The target is a P-II family nitrogen regulator from an Omnitrophica bacterium: MLHATWRLVLETDLIALILRPEFLEGTIRLLDELDLPPYSISNVEGVGRQRGHTEIYRGGEYDIHTVPKIKVEVLVEDPIRRDEAVQKIANFVRTGRVGDGKIFIFHGQTMARCEGATT

The starting binder is a nanobody: EVQLVESGGGVVQPGGSLRLSCAASGFSVSNSWMYWYRQAAGIERELIASILIDGETSYVDSVKGRFTISRDNSENTMYLQMNSLRAEDTGLYYCAKLNSEDPYYIDLATAYIYWGQGTLVTVSS

This is the structural model for those sequences.
């Protein structure tokens, strides 16, 4: 019996932008100008510890280090367009204060089964 | 203090070659996202090549196969080797860095773009 054959279809990077919520609309506009529409947008809680900044509940029994953020994910095949987007978005959203967020790049591949491939 | 100083520009005939240098101080070129931009007269700066912390390089289509970005950690210098130069390659060439030293992410609180002063490349017959 024939084995399924897998073939690399696309090398694709995922840009994950963890942003202050107020920059969502402007970021979408920049991505649209770059022809890089977002793949997904989600609400997330950013987690971190900041010295001297602690939210306390119930008489100081708890530390809370989360801050509301927006996660915007973009798939991009062309590395130079990826790098241009990273630079432009970083410049747009940066305030210089703790909590501005982060940009991650993940290198990925898509795979497809090849129908009728000869072994 | 972060500084970027470009050099190596000049006048060259079409088909010729130049190597641009970007001497860095105040940071390590091996721990930075670094770029070459060019600016022709009357046009906005264009990103043409990048090198990431892990050494990944990328190029716009108009320079692929002709230009090579590289860095030398021992001299703390980034280079752009430009071959098969054309008249449309004429312009000011800037090196730039994104301020991030984490290999896994860019921290937006510190992600400032630092620019060099530029070096002029003129391709004319």
């Amino acid at each position: 019996m024939l084995h399924a054959t897998w073939r690399l279809v696309l090398e694709t990077d995922l840009i994950a932008l963890i942003l202050r919520p107020e920059f969502l609309e402007g970021t979408i506009r920049l991505l649209d100008e770059l022809d890089l529409p977002p793949y997904s947008i989600s609400n997330v809680e950013g987690v971190g510890r900041q010295r001297g900044h602690t939210e306390i509940y119930r008489g100081g029994e708890y530390d809370i280090h989360t801050v509301p953020k927006i996660k915007v994910e973009v798939l991009v095949e062309d590395p130079i367009r990826r790098d241009e987007a990273v630079q432009k978005i970083a410049n747009f959203v940066r305030t210089g204060r703790v909590g501005d967020g982060k940009i991650f790049i993940f290198h990925g591949q898509t795979m497809a089964r090849c129908e009728g491939a000869t072994t | 203090e972060v500084q970027l100083v470009e050099s190596g520009g000049g006048v060259v005939q079409p088909g010729g070659s130049l190597r641009l240098s970007c001497a860095a101080s105040g940071f390590s070129v091996s721990n930075s996202w670094m770029y070459w931009y060019r600016q022709a007269a009357g046009i906005e700066r264009e990103l043409i090549a990048s090198i990431l912390i892990d050494g990944e390089t990328s190029y716009v289509d108009s320079v692929k196969g002709r230009f090579t970005i590289s860095r030398d950690n021992s001299e703390n210098t980034m280079y752009l080797q430009m071959n098969s130069l054309r008249a449309e390659d004429t312009g000011l060439y800037y090196c730039a860095k994104l301020n991030s030293e984490d290999p896994y992410y860019i921290d937006l609180a510190t992600a400032y773009i630092y620019w060099g002063q530029g070096t002029l490349v003129t391709v004319s017959s």

The site spans a target helix, the loop after it and a strand. The nanobody's framework and CDR2 rest against the helix around target Ile80, Asp83 and Gln87, while CDR3 makes backbone hydrogen bonds to target Gly101 and Ile103. Numbering runs sequentially along each chain, without an antibody scheme. However plausible they look, all structures and binding effects here are computed, not measured.

## Round 1

The binder takes Leu108 to Ile and Ala109 to Glu in CDR3. Leu108 nestles among target Ala90, Val93 and Asp100 through Ile103, while Ala109 only grazes the target loop. This variant is predicted to bind more tightly than the starting design, and both mutations carry forward.

Ile108 keeps the backbone bond to target Gly101 and also reaches Arg94, while Glu109 lies along target Gly96, Arg97, Val98 and Asp100. Binder Tyr35, Tyr104 and Ala111 gain hydrogen bonds too. Fuller coverage of the loop probably helps, though neither mutation can claim the credit alone.

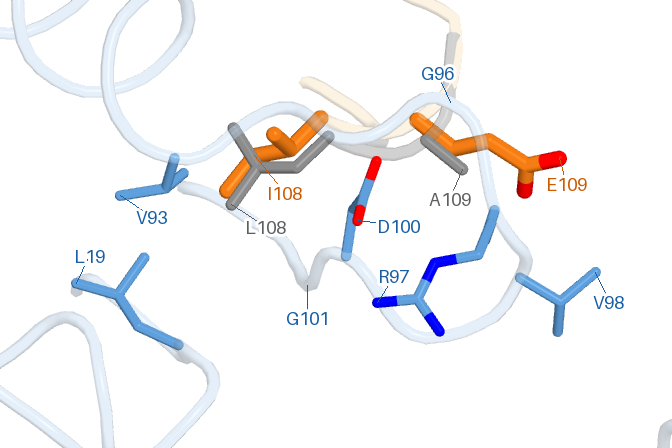
Leu108 to Ile and Ala109 to Glu, with old side chains gray, new ones orange and target residues, including Val93, Arg97 and Val98, blue. Each close-up shows one of several predicted models, with close polar atoms joined by dashes; the discussion ignores those that don't recur across predictions.

## Round 2

Next come Tyr35 to Lys and Ser50 to Leu. Binder Tyr35 touches target Asp83 and hydrogen bonds to Gln87, and binder Ser50 hydrogen bonds to that same aspartate. When these mutations enter the best design so far, predicted binding declines sharply.

Lys35 forms a salt bridge with target Asp83, and Leu50 leans toward target Pro79 and Ile80. The old hydrogen bonds vanish, as does the salt bridge from binder Glu56 to target Arg82, and those losses likely outweigh the gains.

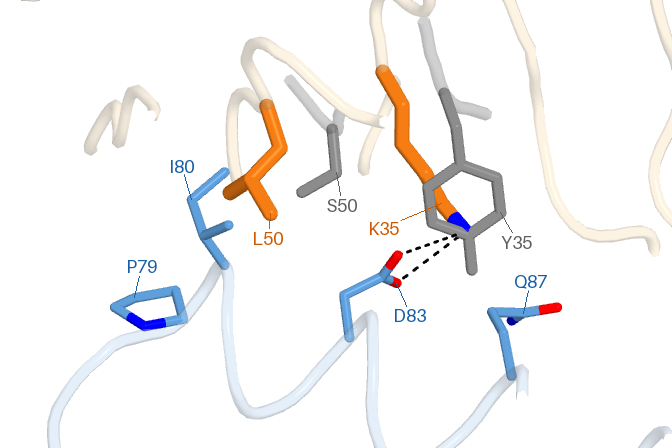
Tyr35 to Lys and Ser50 to Leu beside target Pro79, Ile80, Asp83 and Gln87.

## Round 3

The mutations are Ser58 to Arg and Tyr105 to Leu. Ser58 sits against target Pro79 and Ile80, and Tyr105 against target Lys102 and Phe104. The binder is now expected to bind far less readily.

Both replacements keep those neighbors, but binder Glu56 again loses its salt bridge. A long, positive arginine might disturb that nearby pairing, though the leucine could also be responsible.

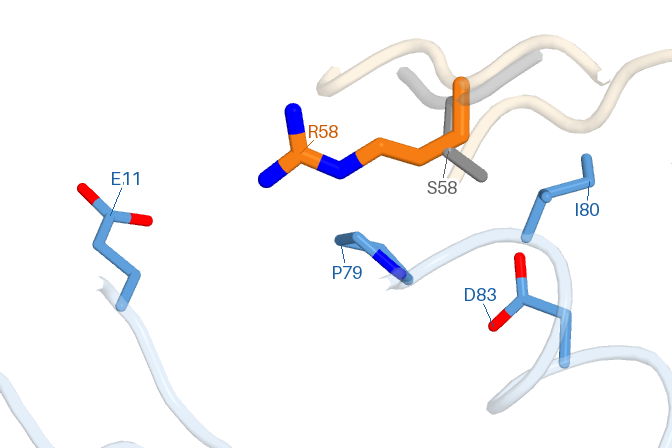
Ser58 to Arg near target Pro79, Ile80 and Asp83.

## Round 4

Ile108 to Ala and Glu109 to Gly shorten the binder side chains that cover target Val93, Arg94 and the adjoining loop. As a variant of the best design so far, this is a much weaker predicted binder.

Ala108 retains only target Gly101 and Ile103, while Gly109 makes backbone bonds to target Thr95 and Gly96. Backbone bonding apparently cannot replace the lost side-chain burial.

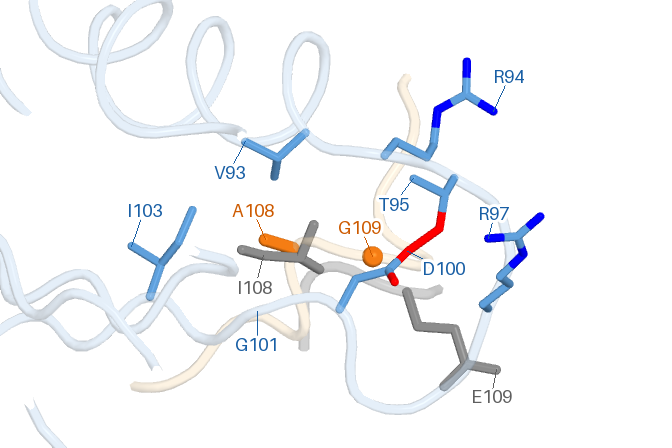
Ile108 to Ala and Glu109 to Gly with target Val93, Thr95, Gly101 and Ile103.

## Round 5

The same binder pair, seated against the target's helix end and loop, now changes by Ile108 to His and Glu109 to Ile. The computed verdict on binding is strongly unfavorable.

No reliable bound arrangement emerges, so contacts cannot explain the result. A polar histidine ring may fit poorly between target Val93 and Ile103.

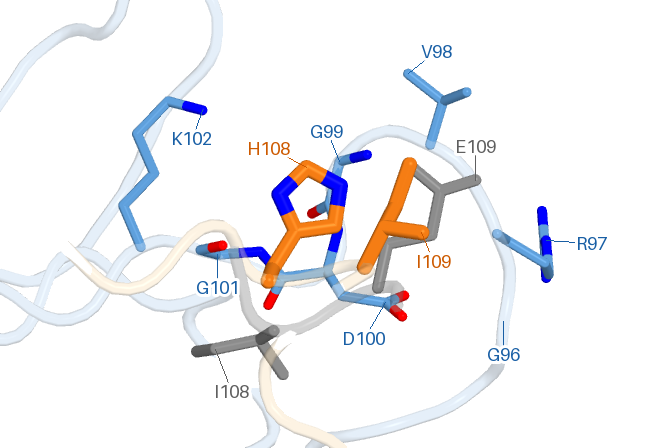
Ile108 to His and Glu109 to Ile with target Gly96 through Lys102.

## Round 6

Trp33 to Val comes with Ile108 to Glu. Binder Trp33 touches target Ile105, and Ile108's neighbors include target Val93 and Ile103. The pair leaves the binder's modelled hold much looser.

The complex is too uncertain to read contacts from. Burying a charge among nonpolar residues could be costly, as could giving up the broad tryptophan ring.

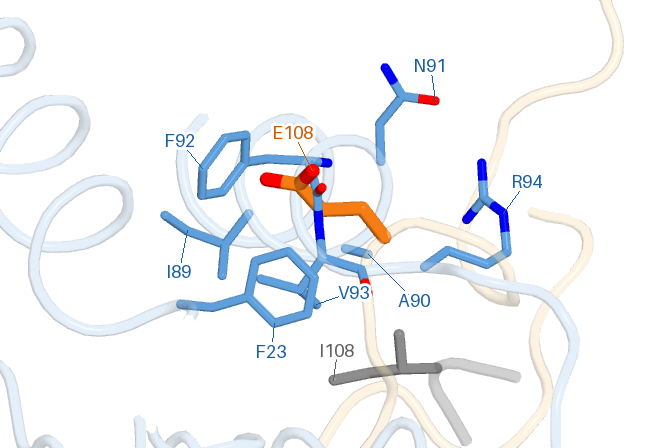
Ile108 to Glu, laid onto the earlier design's pose, near target Ala90, Val93 and Arg94.

## Round 7

This round combines Glu109 to Gly and Tyr112 to Pro. Glu109 lines the target loop, and Tyr112 rests on target Arg94. The variant is predicted to bind far less tightly than the best design so far.

Both new residues merely brush the target, and binder Ile113 loses touch with target Gln87. Lost surface is a likely cause, and glycine and proline may also reshape CDR3.

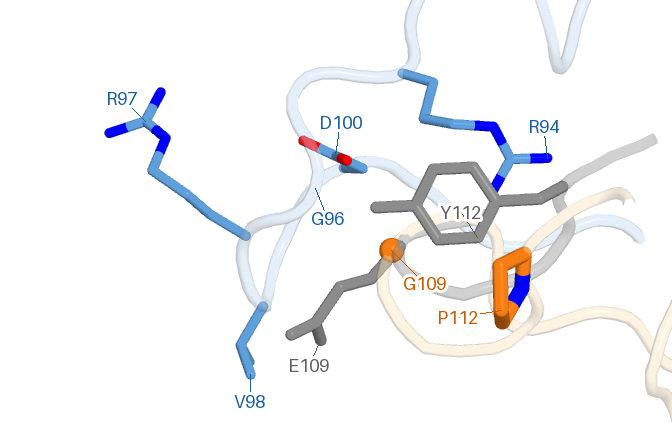
Glu109 to Gly and Tyr112 to Pro near target Arg94, Arg97 and Val98.

## Round 8

The mutations are Leu52 to Thr and Ile113 to Thr. Leu52 hardly reaches target Arg82 and Asp83, while Ile113 lies against target Gln87. With both introduced, predicted binding improves, and this becomes the best design so far.

Thr52 stays peripheral, but Thr113 adds a hydrogen bond to target Gln87, even as binder Tyr35 loses its own. Binder Trp33 also settles against target Asp83 and Val86. A hydroxyl plausibly suits the glutamine's amide better than a hydrocarbon does, although either mutation may contribute.

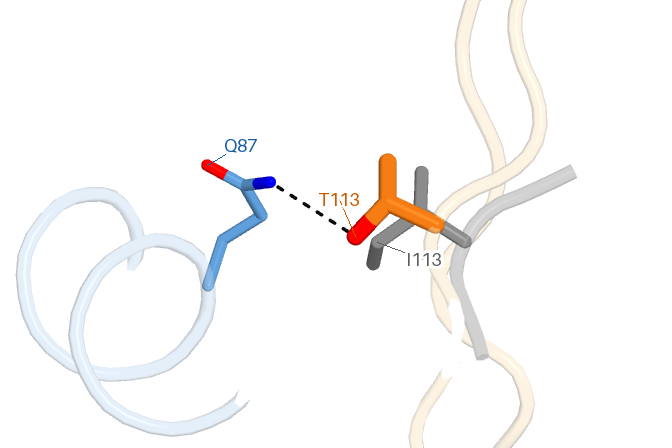
Ile113 to Thr beside target Gln87.

## Round 9

Asn31 to Arg accompanies Ser58 to Ala. Asn31 has no lasting target contact, whereas Ser58 touches target Pro79 and Ile80 and currently hydrogen bonds to Asp83. The binder is expected to bind about as before, so neither mutation is kept.

Arg31 finds no regular partner. Ala58 keeps the nonpolar contacts without the hydrogen bond, suggesting that bond is dispensable.

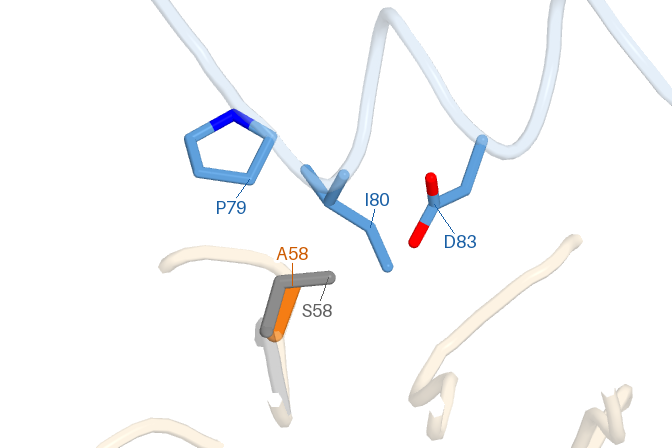
Ser58 to Ala with target Pro79, Ile80 and Asp83.

## Round 10

Glu109 to Gly and Tyr112 to Pro return on the updated binder, where Glu109 meets target Gly96 through Val98 and Tyr112 meets target Arg94. This variant is a far weaker predicted binder.

This time no dependable pose is found. The cause may again be lost loop coverage or an altered CDR3 backbone.

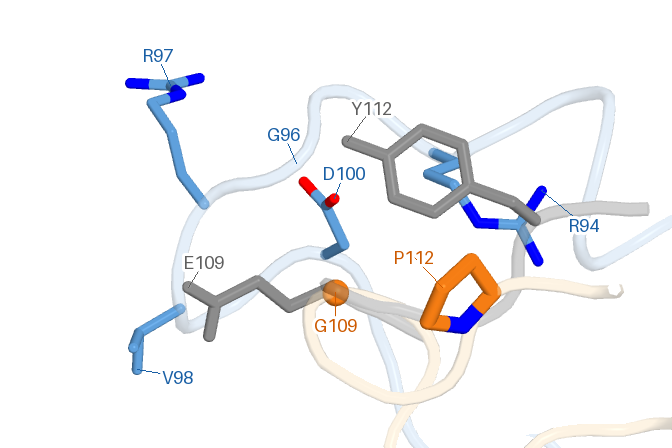
Glu109 to Gly and Tyr112 to Pro beside target Arg94 and Gly96 through Val98.

## Round 11

Ser28 to Thr changes a binder residue with no stable target contact, while Ser58 to Ala removes the hydroxyl bonded to target Asp83. The computed effect on binding is about neutral, and the pair is set aside.

Thr28 remains unengaged, and Ala58 still meets target Pro79 and Ile80, where a methyl group seems sufficient.

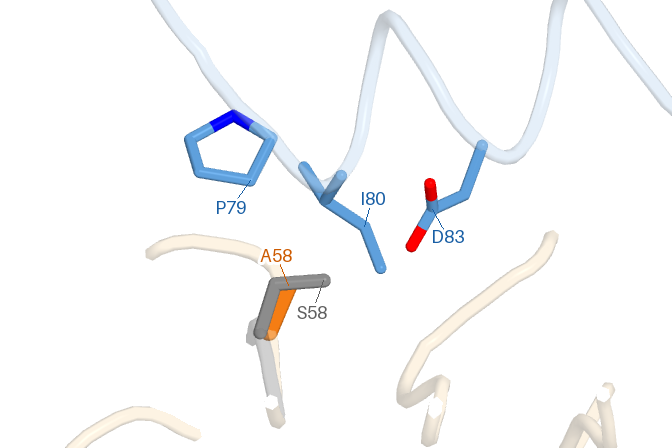
Ser58 to Ala near target Pro79, Ile80 and Asp83.

## Round 12

Ser58 to Ala, facing target Pro79, Ile80 and Asp83, is now paired with Glu101 to Asp, at a CDR3 position lacking a consistent target partner. The modelled hold stays about as it was, and neither is adopted.

Binder Asp101 makes no lasting contact either. Ala58 again sheds only the hydrogen bond, so small size may matter more here than polarity.

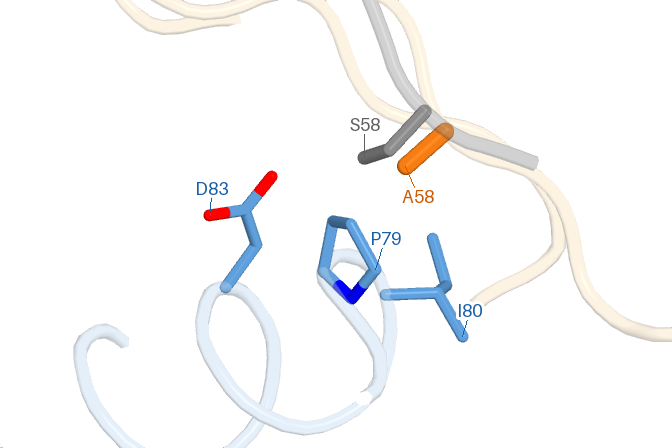
Ser58 to Ala alongside target Pro79, Ile80 and Asp83.

## Round 13

The binder takes Tyr59 to Met and Ile108 to Pro. Tyr59 skims target Ile80, while Ile108 fills the space by target Val93 and bonds through its backbone to target Gly101. This variant is predicted to bind much less tightly.

Met59 stays marginal. Pro108 keeps most neighbors but loses target Arg94 and the backbone bond, and a salt bridge from binder Asp107 to target Lys102 disappears. Proline has no amide hydrogen to donate, which likely undermines the pairing.

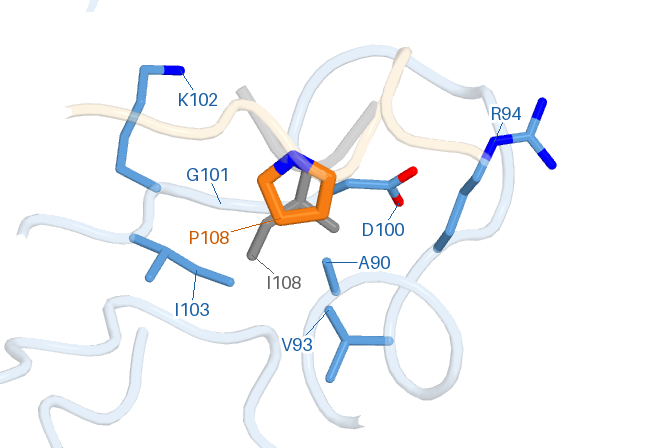
Ile108 to Pro among target Val93, Arg94, Gly101 and Ile103.

## Round 14

Glu56 to His and Tyr59 to Ile both fall in CDR2. Glu56 forms the salt bridge with target Arg82, and Tyr59 only grazes target Ile80. When they enter the best design so far, predicted binding declines.

His56 has no steady partner, Ile59 remains at the fringe, and binder Ser58 loses its hydrogen bond. The missing charge pair is the simplest explanation.

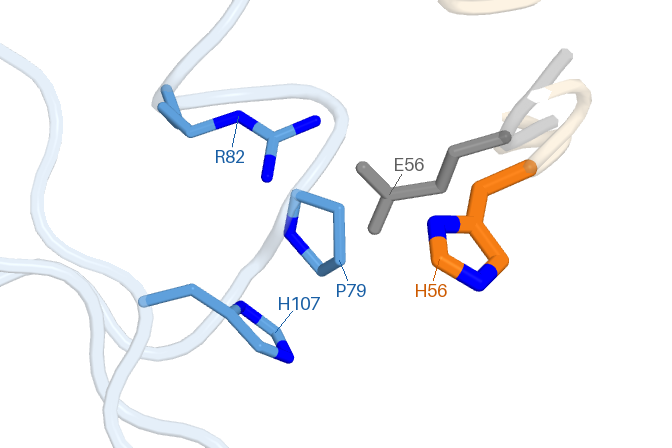
Glu56 to His near target Pro79, Arg82 and His107.

## Round 15

Next are Tyr104 to Phe and Tyr112 to Gln. Binder Tyr104 touches target His107 and pairs its backbone with target Ile105, while Tyr112 leans on target Arg94. The binder is expected to bind much as before, and neither mutation carries forward.

Binder Phe104 preserves the tyrosine's contacts, and Gln112 stays against target Arg94, adding a hydrogen bond. Neither the hydroxyl at 104 nor the ring at 112 appears essential.

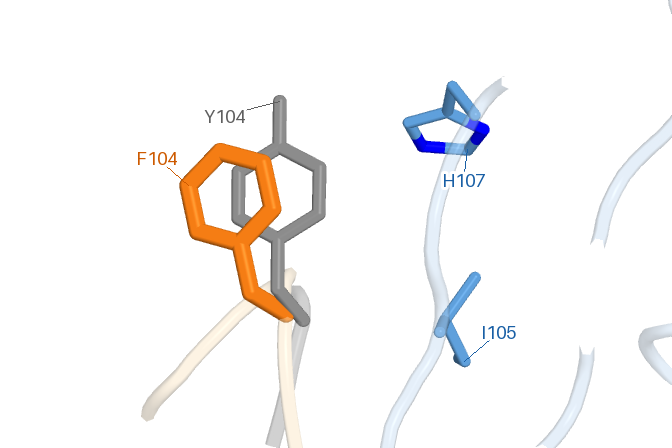
Tyr104 to Phe beside target Ile105 and His107.

## Round 16

Tyr104 to Phe, beside target Ile105 and His107, now comes with Glu109 to Tyr, against target Gly96 through Val98. Compared with the best design so far, this is a weaker predicted binder.

Local contacts persist, but binder Tyr37 loses its hydrogen bond to target Gln87, and binder Trp33 leaves target Val86. Since the phenylalanine seems tolerated in round 15, the bulky ring at 109 is the likelier cause, perhaps by shifting the binder.

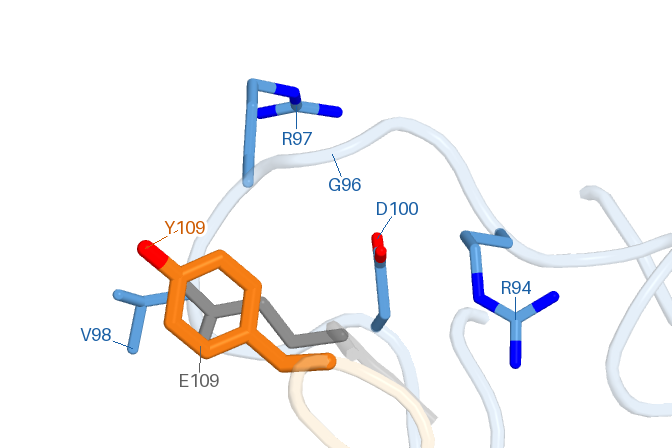
Glu109 to Tyr with target Gly96, Arg97 and Val98.

## Round 17

Tyr104 to Asn and Tyr105 to Met replace adjacent binder rings, the first touching target His107 and the second target Lys102 and Phe104. The computed verdict on binding is favorable, and both mutations are kept.

Asn104 retains the backbone bond to target Ile105 and now hydrogen bonds to His107, while Met105 covers the same residues as its predecessor. A polar partner for the histidine and a flexible nonpolar neighbor may together fit the strand better.

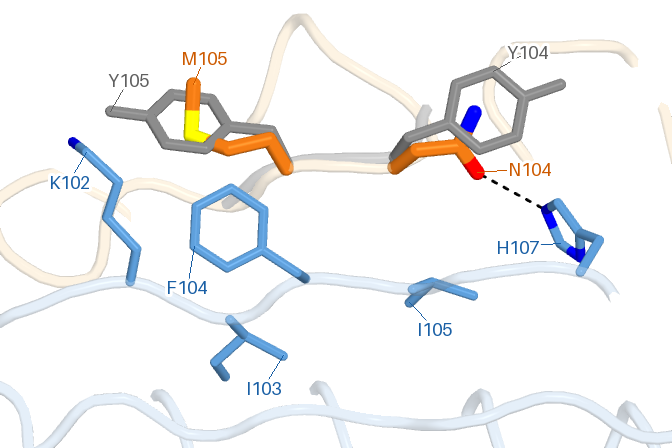
Tyr104 to Asn and Tyr105 to Met along target Lys102, Phe104, Ile105 and His107.

## Round 18

The mutations are Tyr35 to Phe and Glu109 to Met. Tyr35 touches target Gln87, while Glu109 follows the target loop and makes a backbone hydrogen bond with target Arg94. The predicted hold stays about as it was, so neither is kept.

Those contacts survive, and Met109 also reaches target Asp100. A long, flexible side chain seems to matter more at 109 than charge.

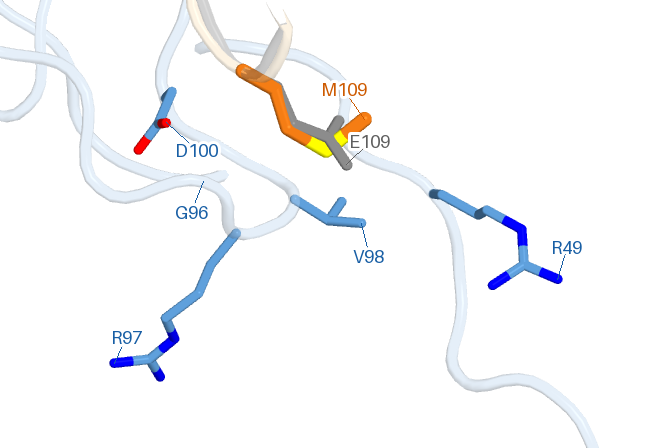
Glu109 to Met near target Arg97, Val98 and Asp100.

## What this target wants

The best design overall comes from round 17: EVQLVESGGGVVQPGGSLRLSCAASGFSVSNSWMYWYRQAAGIERELIASITIDGETSYVDSVKGRFTISRDNSENTMYLQMNSLRAEDTGLYYCAKLNSEDPNMIDIETAYTYWGQGTLVTVSS

It carries Leu52 to Thr, Tyr104 to Asn, Tyr105 to Met, Leu108 to Ile, Ala109 to Glu and Ile113 to Thr. Its interface is confidently modelled, and it is predicted to bind far better than the start.

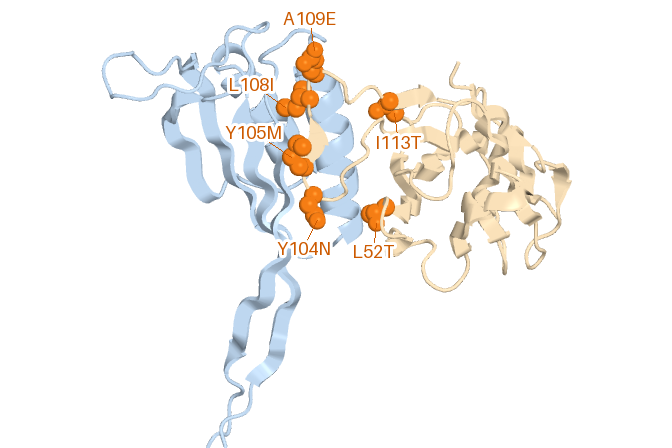
The final complex, with the target pale blue, the binder pale orange and side chains that differ from the start as orange spheres.

The predictions favor a CDR3 whose backbone at 104, 106 and 108 pairs with target Ile105, Ile103 and Gly101. Along that binder stretch, they favor Asn104 together with Met105, a branched nonpolar residue at 108, and a long, flexible one at 109. Position 112 can meet target Arg94 with either tyrosine or glutamine.

Against the helix, the favored design keeps Trp33's broad ring, an acid at 56 for target Arg82 and a small residue at 58. It offers hydroxyls from Ser50 to target Asp83, and from Tyr37 and Thr113 to target Gln87.

Because mutations come in pairs, individual blame is tentative. Still, the predictions argue against tiny, polar or proline residues at binder position 108, glycine or a bulky ring at 109, proline at 112, and changes that break the salt bridge to target Arg82.